# Designing a minibinder for a DUF1871 protein

The target is a DUF1871 family protein from Thermaceae.

Target sequence: MQDLAAQVQTYLQIYDPLGLGELAPPEQLYGPVVAEIVEQLALVRSAEEAAQAIHRVLYLAYGNQAGSVRNYAELGRDLFRLFQQDA

Starting binder sequence: MRRLTRRERRRERRRLRRWEAWQELRADFRIHRAREASGEPTGMTTAEFIQYAQDKLEALAAQ

Predicted complex (target, then binder):
């Protein structure tokens, strides 16, 4: 299975870093930002850069609800690893 | 207000099953993260959990 966009969307929906699943069905969440996150993750060179990129995209899309970038350490690490695995 | 047709009811039931599966997966994920935070064994990595979640939701969508 090599559909990175679907994998990224699943990570975002399960992690739900903004807590949006209490407001709307999870399968509808994060779809608009997936492509941009995939593009940014192709450019990052570390887990820290991945966390920063994910946070930046979510902040631009959703504003202050994105919270602190340090809440993205685990998600960033996992998604950085994902992109390194299948290169 | 009109009653749903058979097709509409079937579509609604599929949507509800996906919604319920999604909610169960997120609840299980919260438990997984809580165990990691406390140092307890989780039985799988986060990557394995996410792959399982994706596979489960794709299987439900294919029905």
């Amino acid at each position: 299975m090599q559909d990175l966009a679907a994998q990224v969307q699943t990570y975002l929906q399960i992690y739900d870093p903004l807590g949006l699943g209490e407001l709307a069905p999870p399968e509808q969440l994060y779809g608009p930002v997936v492509a941009e996150i995939v593009e940014q993750l192709a450019l990052v060179r570390s887990a820290e850069e991945a966390a920063q990129a994910i946070h930046r995209v979510l902040y631009l899309a959703y504003g202050n609800q994105a919270g602190s970038v340090r809440n993205y350490a685990e998600l960033g690490r996992d998604l950085f690893r994902l992109f390194q695995q299948d290169a | 207000m009109r009653r749903l047709t058979r097709r509409e009811r079937r579509r609604e039931r599929r949507r509800l099953r996906r919604w319920e599966a999604w909610q169960e997966l997120r609840a299980d994920f919260r438990i997984h993260r809580a165990r990691e935070a406390s140092g307890e064994p989780t039985g799988m990595t986060t990557a394995e959990f996410i792959q399982y979640a994706q596979d489960k939701l794709e299987a439900l969508a294919a029905q």

All structures and outcomes here are predictions from a structural model, plausible but never verified by measurement.

## The helical binding face

Q: With the starting binder as the baseline, what is the call on W22F+F49M+I50Y: keep, cut, or indifferent?

A: Cut; predicted binding worsens. In the baseline, binder W22 rests against target Q13 and P26, binder I50 meets target T10 and Y11, and binder F49 has no stable contact. The model cannot place this design reliably, so its new contacts are unknown.

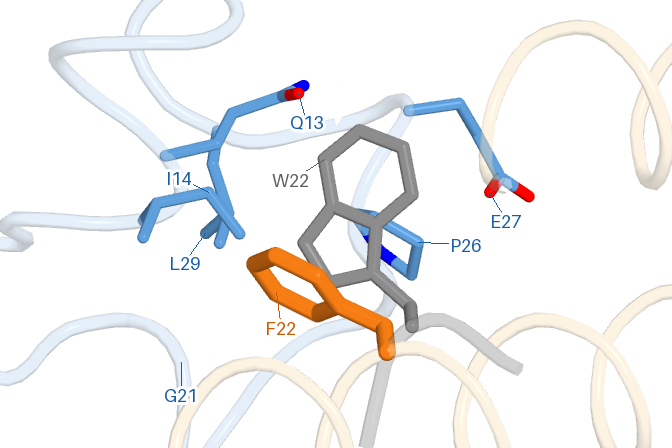
W22F near target Q13 and P26, with the old side chain gray, the new one orange and target residues blue. Only one of the repeated predictions is pictured each time, with dashes for its possible hydrogen bonds; some don't hold up in repeat predictions, and the text doesn't count them.

Q: Does R26N+I50F confer improved recognition of the target?

A: No, predicted recognition worsens. Binder R26 lies against target I14 and forms a salt bridge with target D16, which neutral asparagine cannot reproduce. Phenylalanine also adds bulk at position 50, and without a dependable pose either change could be responsible.

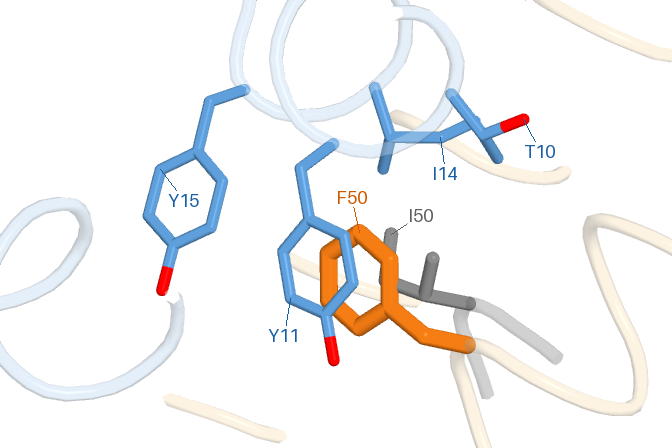
I50F near target T10 and Y11.

Q: Would swapping the baseline for W19N+R33I improve our hit?

A: No, a setback is predicted. Binder W19 only grazes target G21, whereas binder R33 pairs with the negative charge of target E74. Losing that pair is a plausible cost, although the design's placement is uncertain.

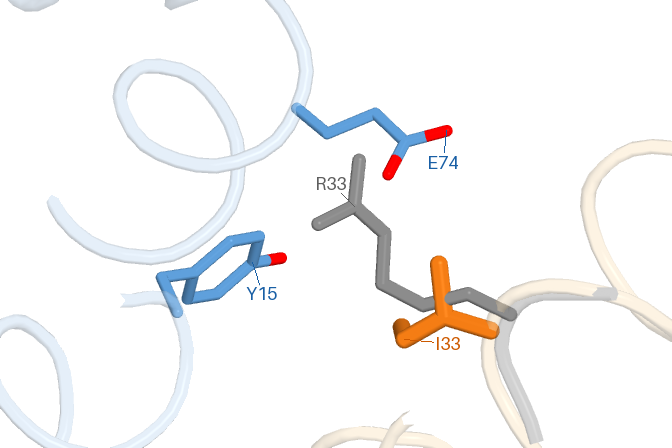
R33I, overlaid on the baseline pose, near target Y15 and E74.

Q: Would F29M+A47Y+E58W bind the target less well than the baseline?

A: Yes, less well in the model. Methionine replaces the binder ring that covers target I14 and Y15. Large rings replace binder A47, which skims target Y11, and binder E58, which has no regular partner. No clear pose emerges to separate these effects.

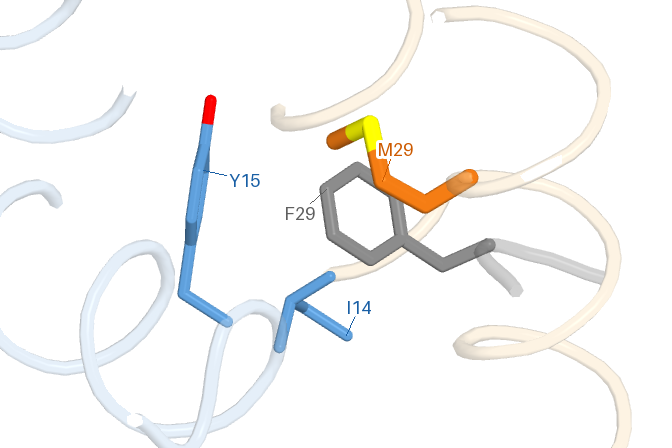
F29M near target I14 and Y15.

## The middle of the binder's first helix

Q: Give me a call on L25Y+R26Y: keep, cut, or indifferent?

A: Cut; predicted binding worsens greatly. Binder L25 only brushes target I14, and replacing binder R26 removes the salt bridge to target D16. Adjacent tyrosines may be hard to accommodate, but there is no trustworthy pose to confirm it.

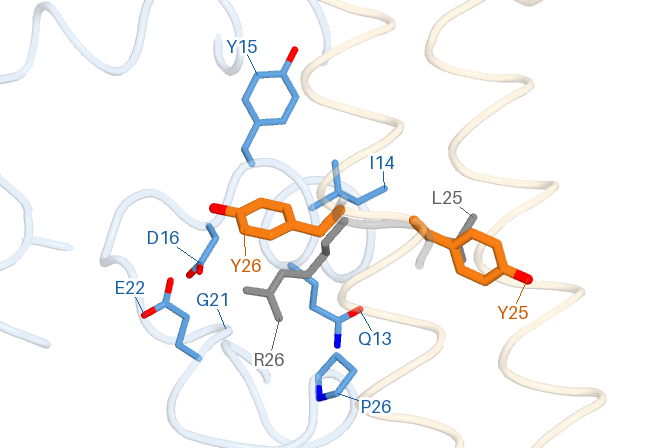
L25Y+R26Y near target Q13, I14 and D16.

Q: Does R26F+F29I improve recognition of the target?

A: No, computed recognition is far worse. Both original side chains touch target I14, so altering them together may disrupt the fit around it. The new arrangement is unresolved.

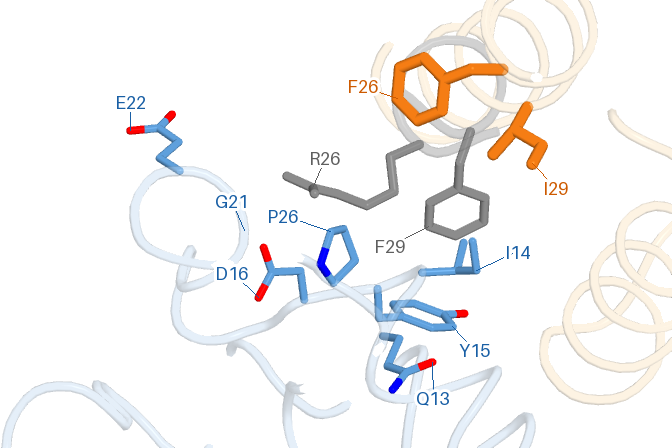
R26F+F29I, overlaid on the baseline pose, near target I14, Y15 and D16.

Q: Would replacing the baseline with W19V+R26M improve our hit?

A: No, the model expects a setback. Valine shrinks a side chain near target G21, while methionine offers length but no charge for target D16. The missing polar partner may matter, though the pose is too uncertain to tell.

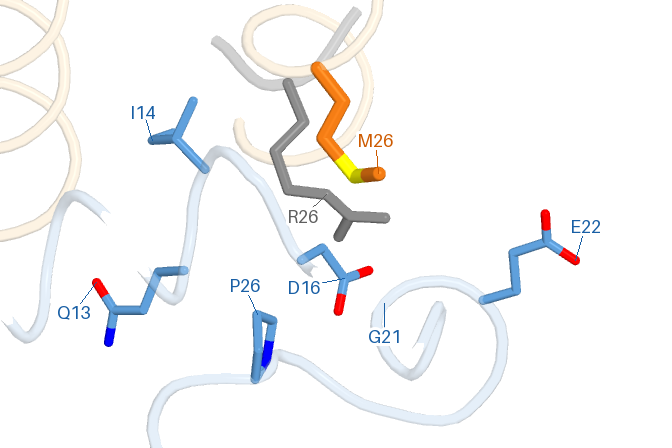
R26M near target I14 and D16.

## The binder's second helix

Q: Would A53G bind the target less well than the baseline?

A: Yes, it is predicted to bind less well. The methyl group of binder A53 touches target I14. Glycine removes it and tends to loosen helices, and with no reliable pose either explanation remains possible.

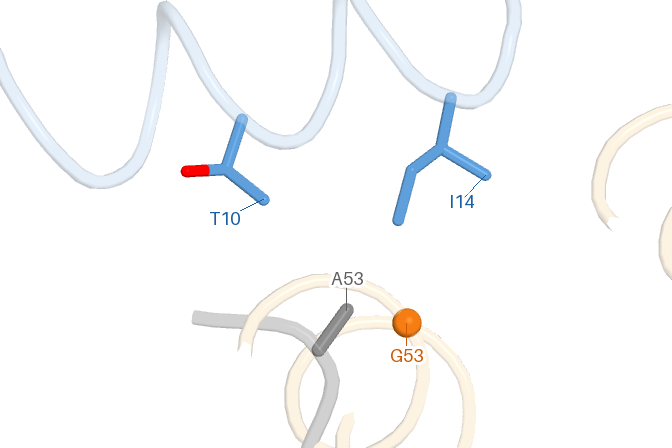
A53G near target T10 and I14.

Q: Your call on R15E+F29D+I50F: keep, cut, or indifferent?

A: Cut; modelled binding worsens. Binder R15 has no consistent contact, but binder F29 and I50 together cover target T10, Y11, I14 and Y15. Aspartate probably suits this largely nonpolar patch poorly, and a ring at position 50 again accompanies a loss. The design has no settled placement.

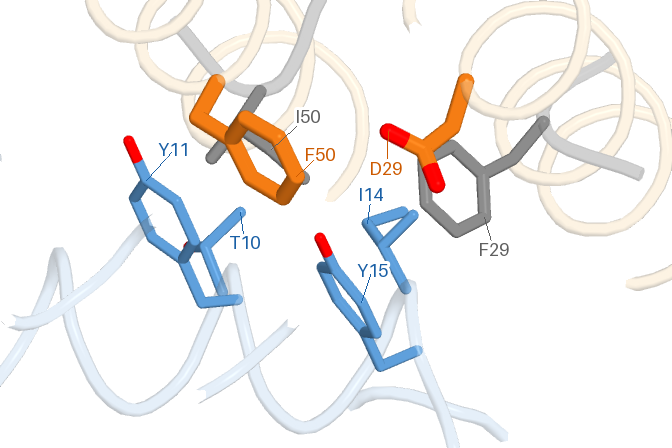
I50F and F29D near target T10, Y11, I14 and Y15.

## Along the target's loop

Q: Does R26Y+S38R confer improved recognition of the target?

A: Yes, predicted recognition improves, and this becomes the baseline. Binder Y26 gives up the salt bridge but hydrogen-bonds to the backbone of target Q13 and lies against target I14, D16, G21 and P26. Binder W19 now reaches target E22, and binder W22 adds contact with target I14 and a hydrogen bond to target E27.

Binder R38 has no lasting contact, making tyrosine the likelier contributor. That casts suspicion on L25Y in the earlier pairing, without proving it harmful.

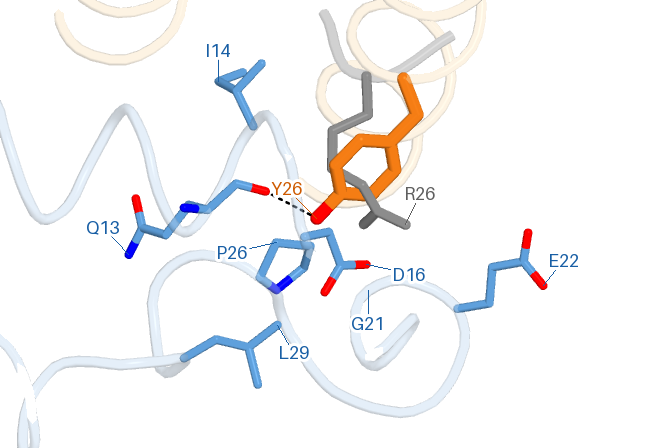
R26Y near target Q13, I14, D16, G21 and P26.

Q: Would swapping the baseline for R18V+W22F+Y26Q improve our hit?

A: Yes, a large improvement is predicted, and all three changes carry forward. Binder V18 trades a salt bridge with target E27 for contact with target P26. Binder F22 loses the hydrogen bond to target E27 but keeps target Q13, I14 and P26 and adds G21 and L29. Binder Q26 gives up tyrosine's packing, retains its backbone bond and hydrogen-bonds to target D16.

Binder W19 shifts from target E22 to target L23 and A24 and bonds to the target's G21 backbone, while binder L25 and F49 leave target I14. A compact ring beside a polar amide may fit this loop better, but no change is isolated, and W22F also appears in an earlier losing design.

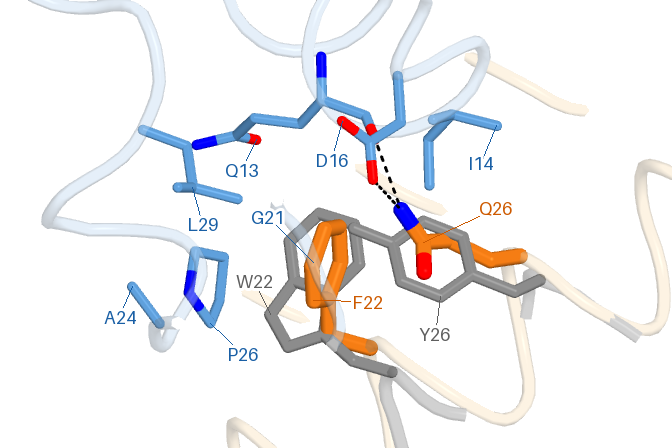
W22F and Y26Q near target Q13, D16, G21, P26 and L29.

Q: Would F22W+Q26T+T46H bind the target less well than the baseline?

A: Yes, far less well by prediction. Binder W22 bonds to the backbone of target Q13 but loses target I14 and L29. The shorter binder T26 touches target I14 and makes neither of glutamine's hydrogen bonds. Binder H46 gains a hydrogen bond to target D78, yet binder E36 approaches the like-charged target E74. The new bonds apparently cannot offset these costs.

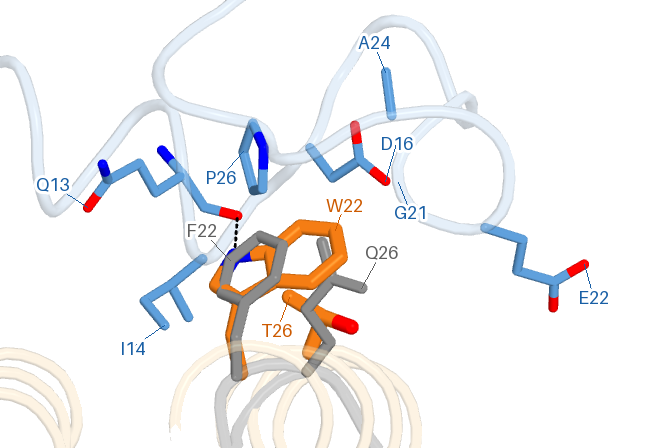
F22W and Q26T near target Q13, I14 and D16.

## The centre and rim of the interface

Q: Give me a call on F22Y+R33K+Q54M: keep, cut, or indifferent?

A: Cut; predicted binding worsens. Binder Y22 preserves the ring's contacts and adds hydrogen bonds to target D16 and the Q13 backbone. However, binder K33 abandons target Y15 and E74 for a salt bridge with D78, and binder M54 exchanges a bond to the backbone of target A6 for packing. Any of the three could be responsible.

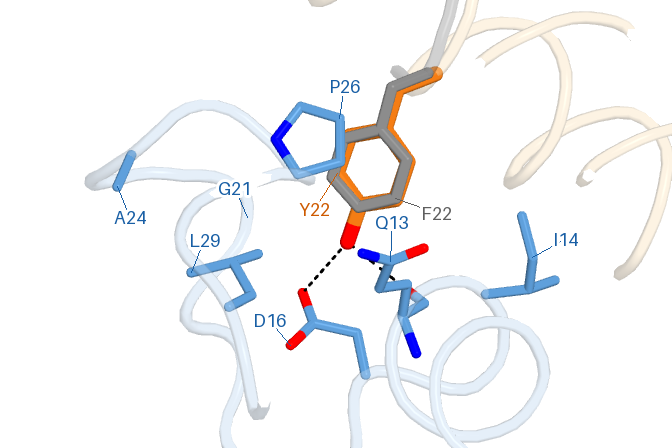
F22Y near target Q13, D16 and L29.

Q: Does R33Y improve recognition of the target?

A: No, predicted recognition falls sharply. Binder Y33 touches and hydrogen-bonds to target E74, but the salt bridge and the contact with target Y15 disappear. This lone change suggests that arginine's charge and reach matter here.

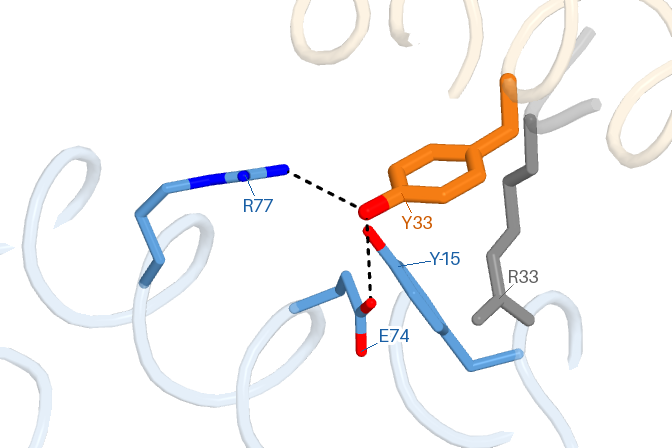
R33Y near target Y15, E74 and R77.

Q: Would trading the baseline for F22Q+Q23H improve our hit?

A: No, a major setback is expected. Binder Q22 hydrogen-bonds to target Q13 and still meets P26, but loses target I14, G21 and L29. Binder H23 gains a hydrogen bond to target E22. The lost hydrophobic contact probably outweighs these polar additions.

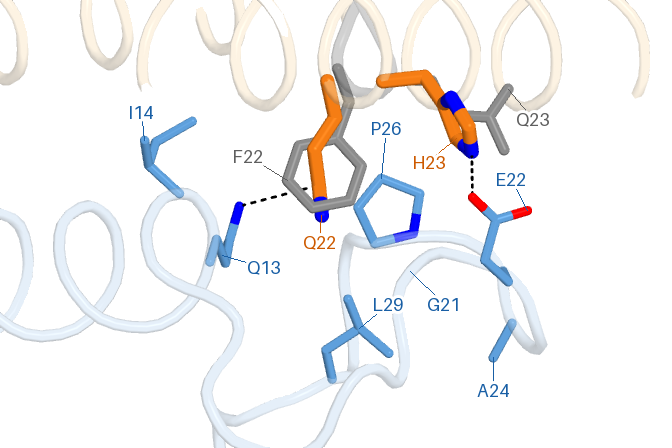
F22Q+Q23H near target Q13, E22 and P26.

Q: Would Q23L bind the target less well than the baseline?

A: No, it is predicted to bind better, and the change is kept. Binder Q23 hardly reaches target G21 and E22, whereas leucine settles against both. A nonpolar, helix-friendly side chain seems to cover this part of the loop better.

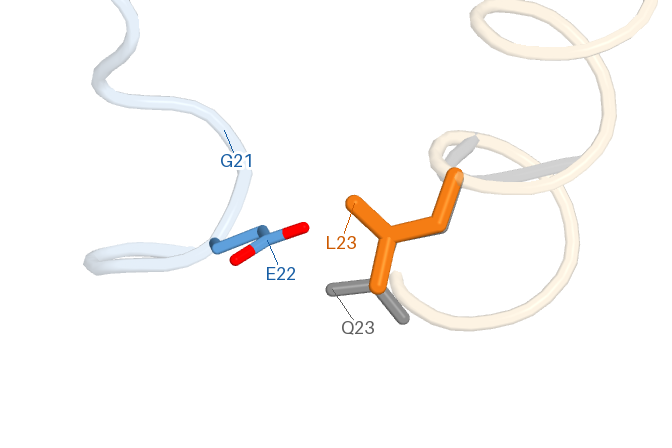
Q23L near target G21 and E22.

## The whole interface

The best design carries R18V+W22F+Q23L+R26Q+S38R relative to the start. It is predicted to bind far better, with a confidently modelled interface.

Final sequence: MRRLTRRERRRERRRLRVWEAFLELQADFRIHRAREARGEPTGMTTAEFIQYAQDKLEALAAQ

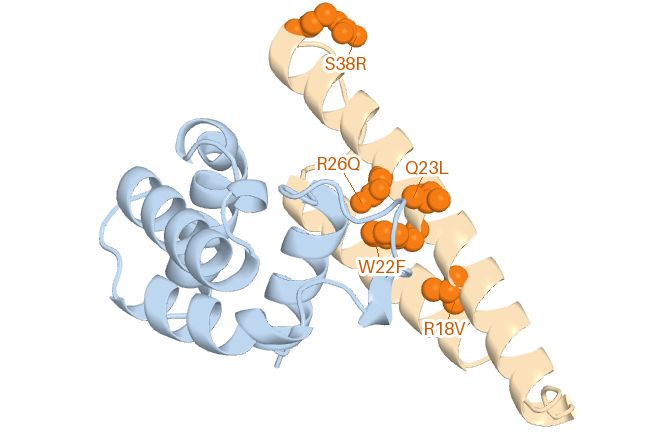
The final complex, with the target pale blue, the binder pale orange and side chains that differ from the start as orange spheres.

The predictions favor nonpolar cover around target I14, supplied by binder F22, F29, I50 and A53. Along the target's loop, they favor leucine at binder position 23, while binder W19 lies over target residues 23 to 26 and hydrogen-bonds to the backbone of target G21 and A24.

The favored polar groups are specific. Binder Q26 links target D16 and the Q13 backbone, and binder R33 spans target Y15 and E74. The best model also has binder R15 paired with target E27, binder T46 against target D78, and binder Q54 bonded to the backbone of target A6, though none of these three is tested alone.

The predictions argue most directly against tyrosine at binder position 33 and glycine at 53. Combined changes also caution against glutamine at 22, aromatic rings at 50 and replacing F29. Extra hydrogen bonds do not appear to pay when they come at the expense of central packing or the salt bridge to target E74.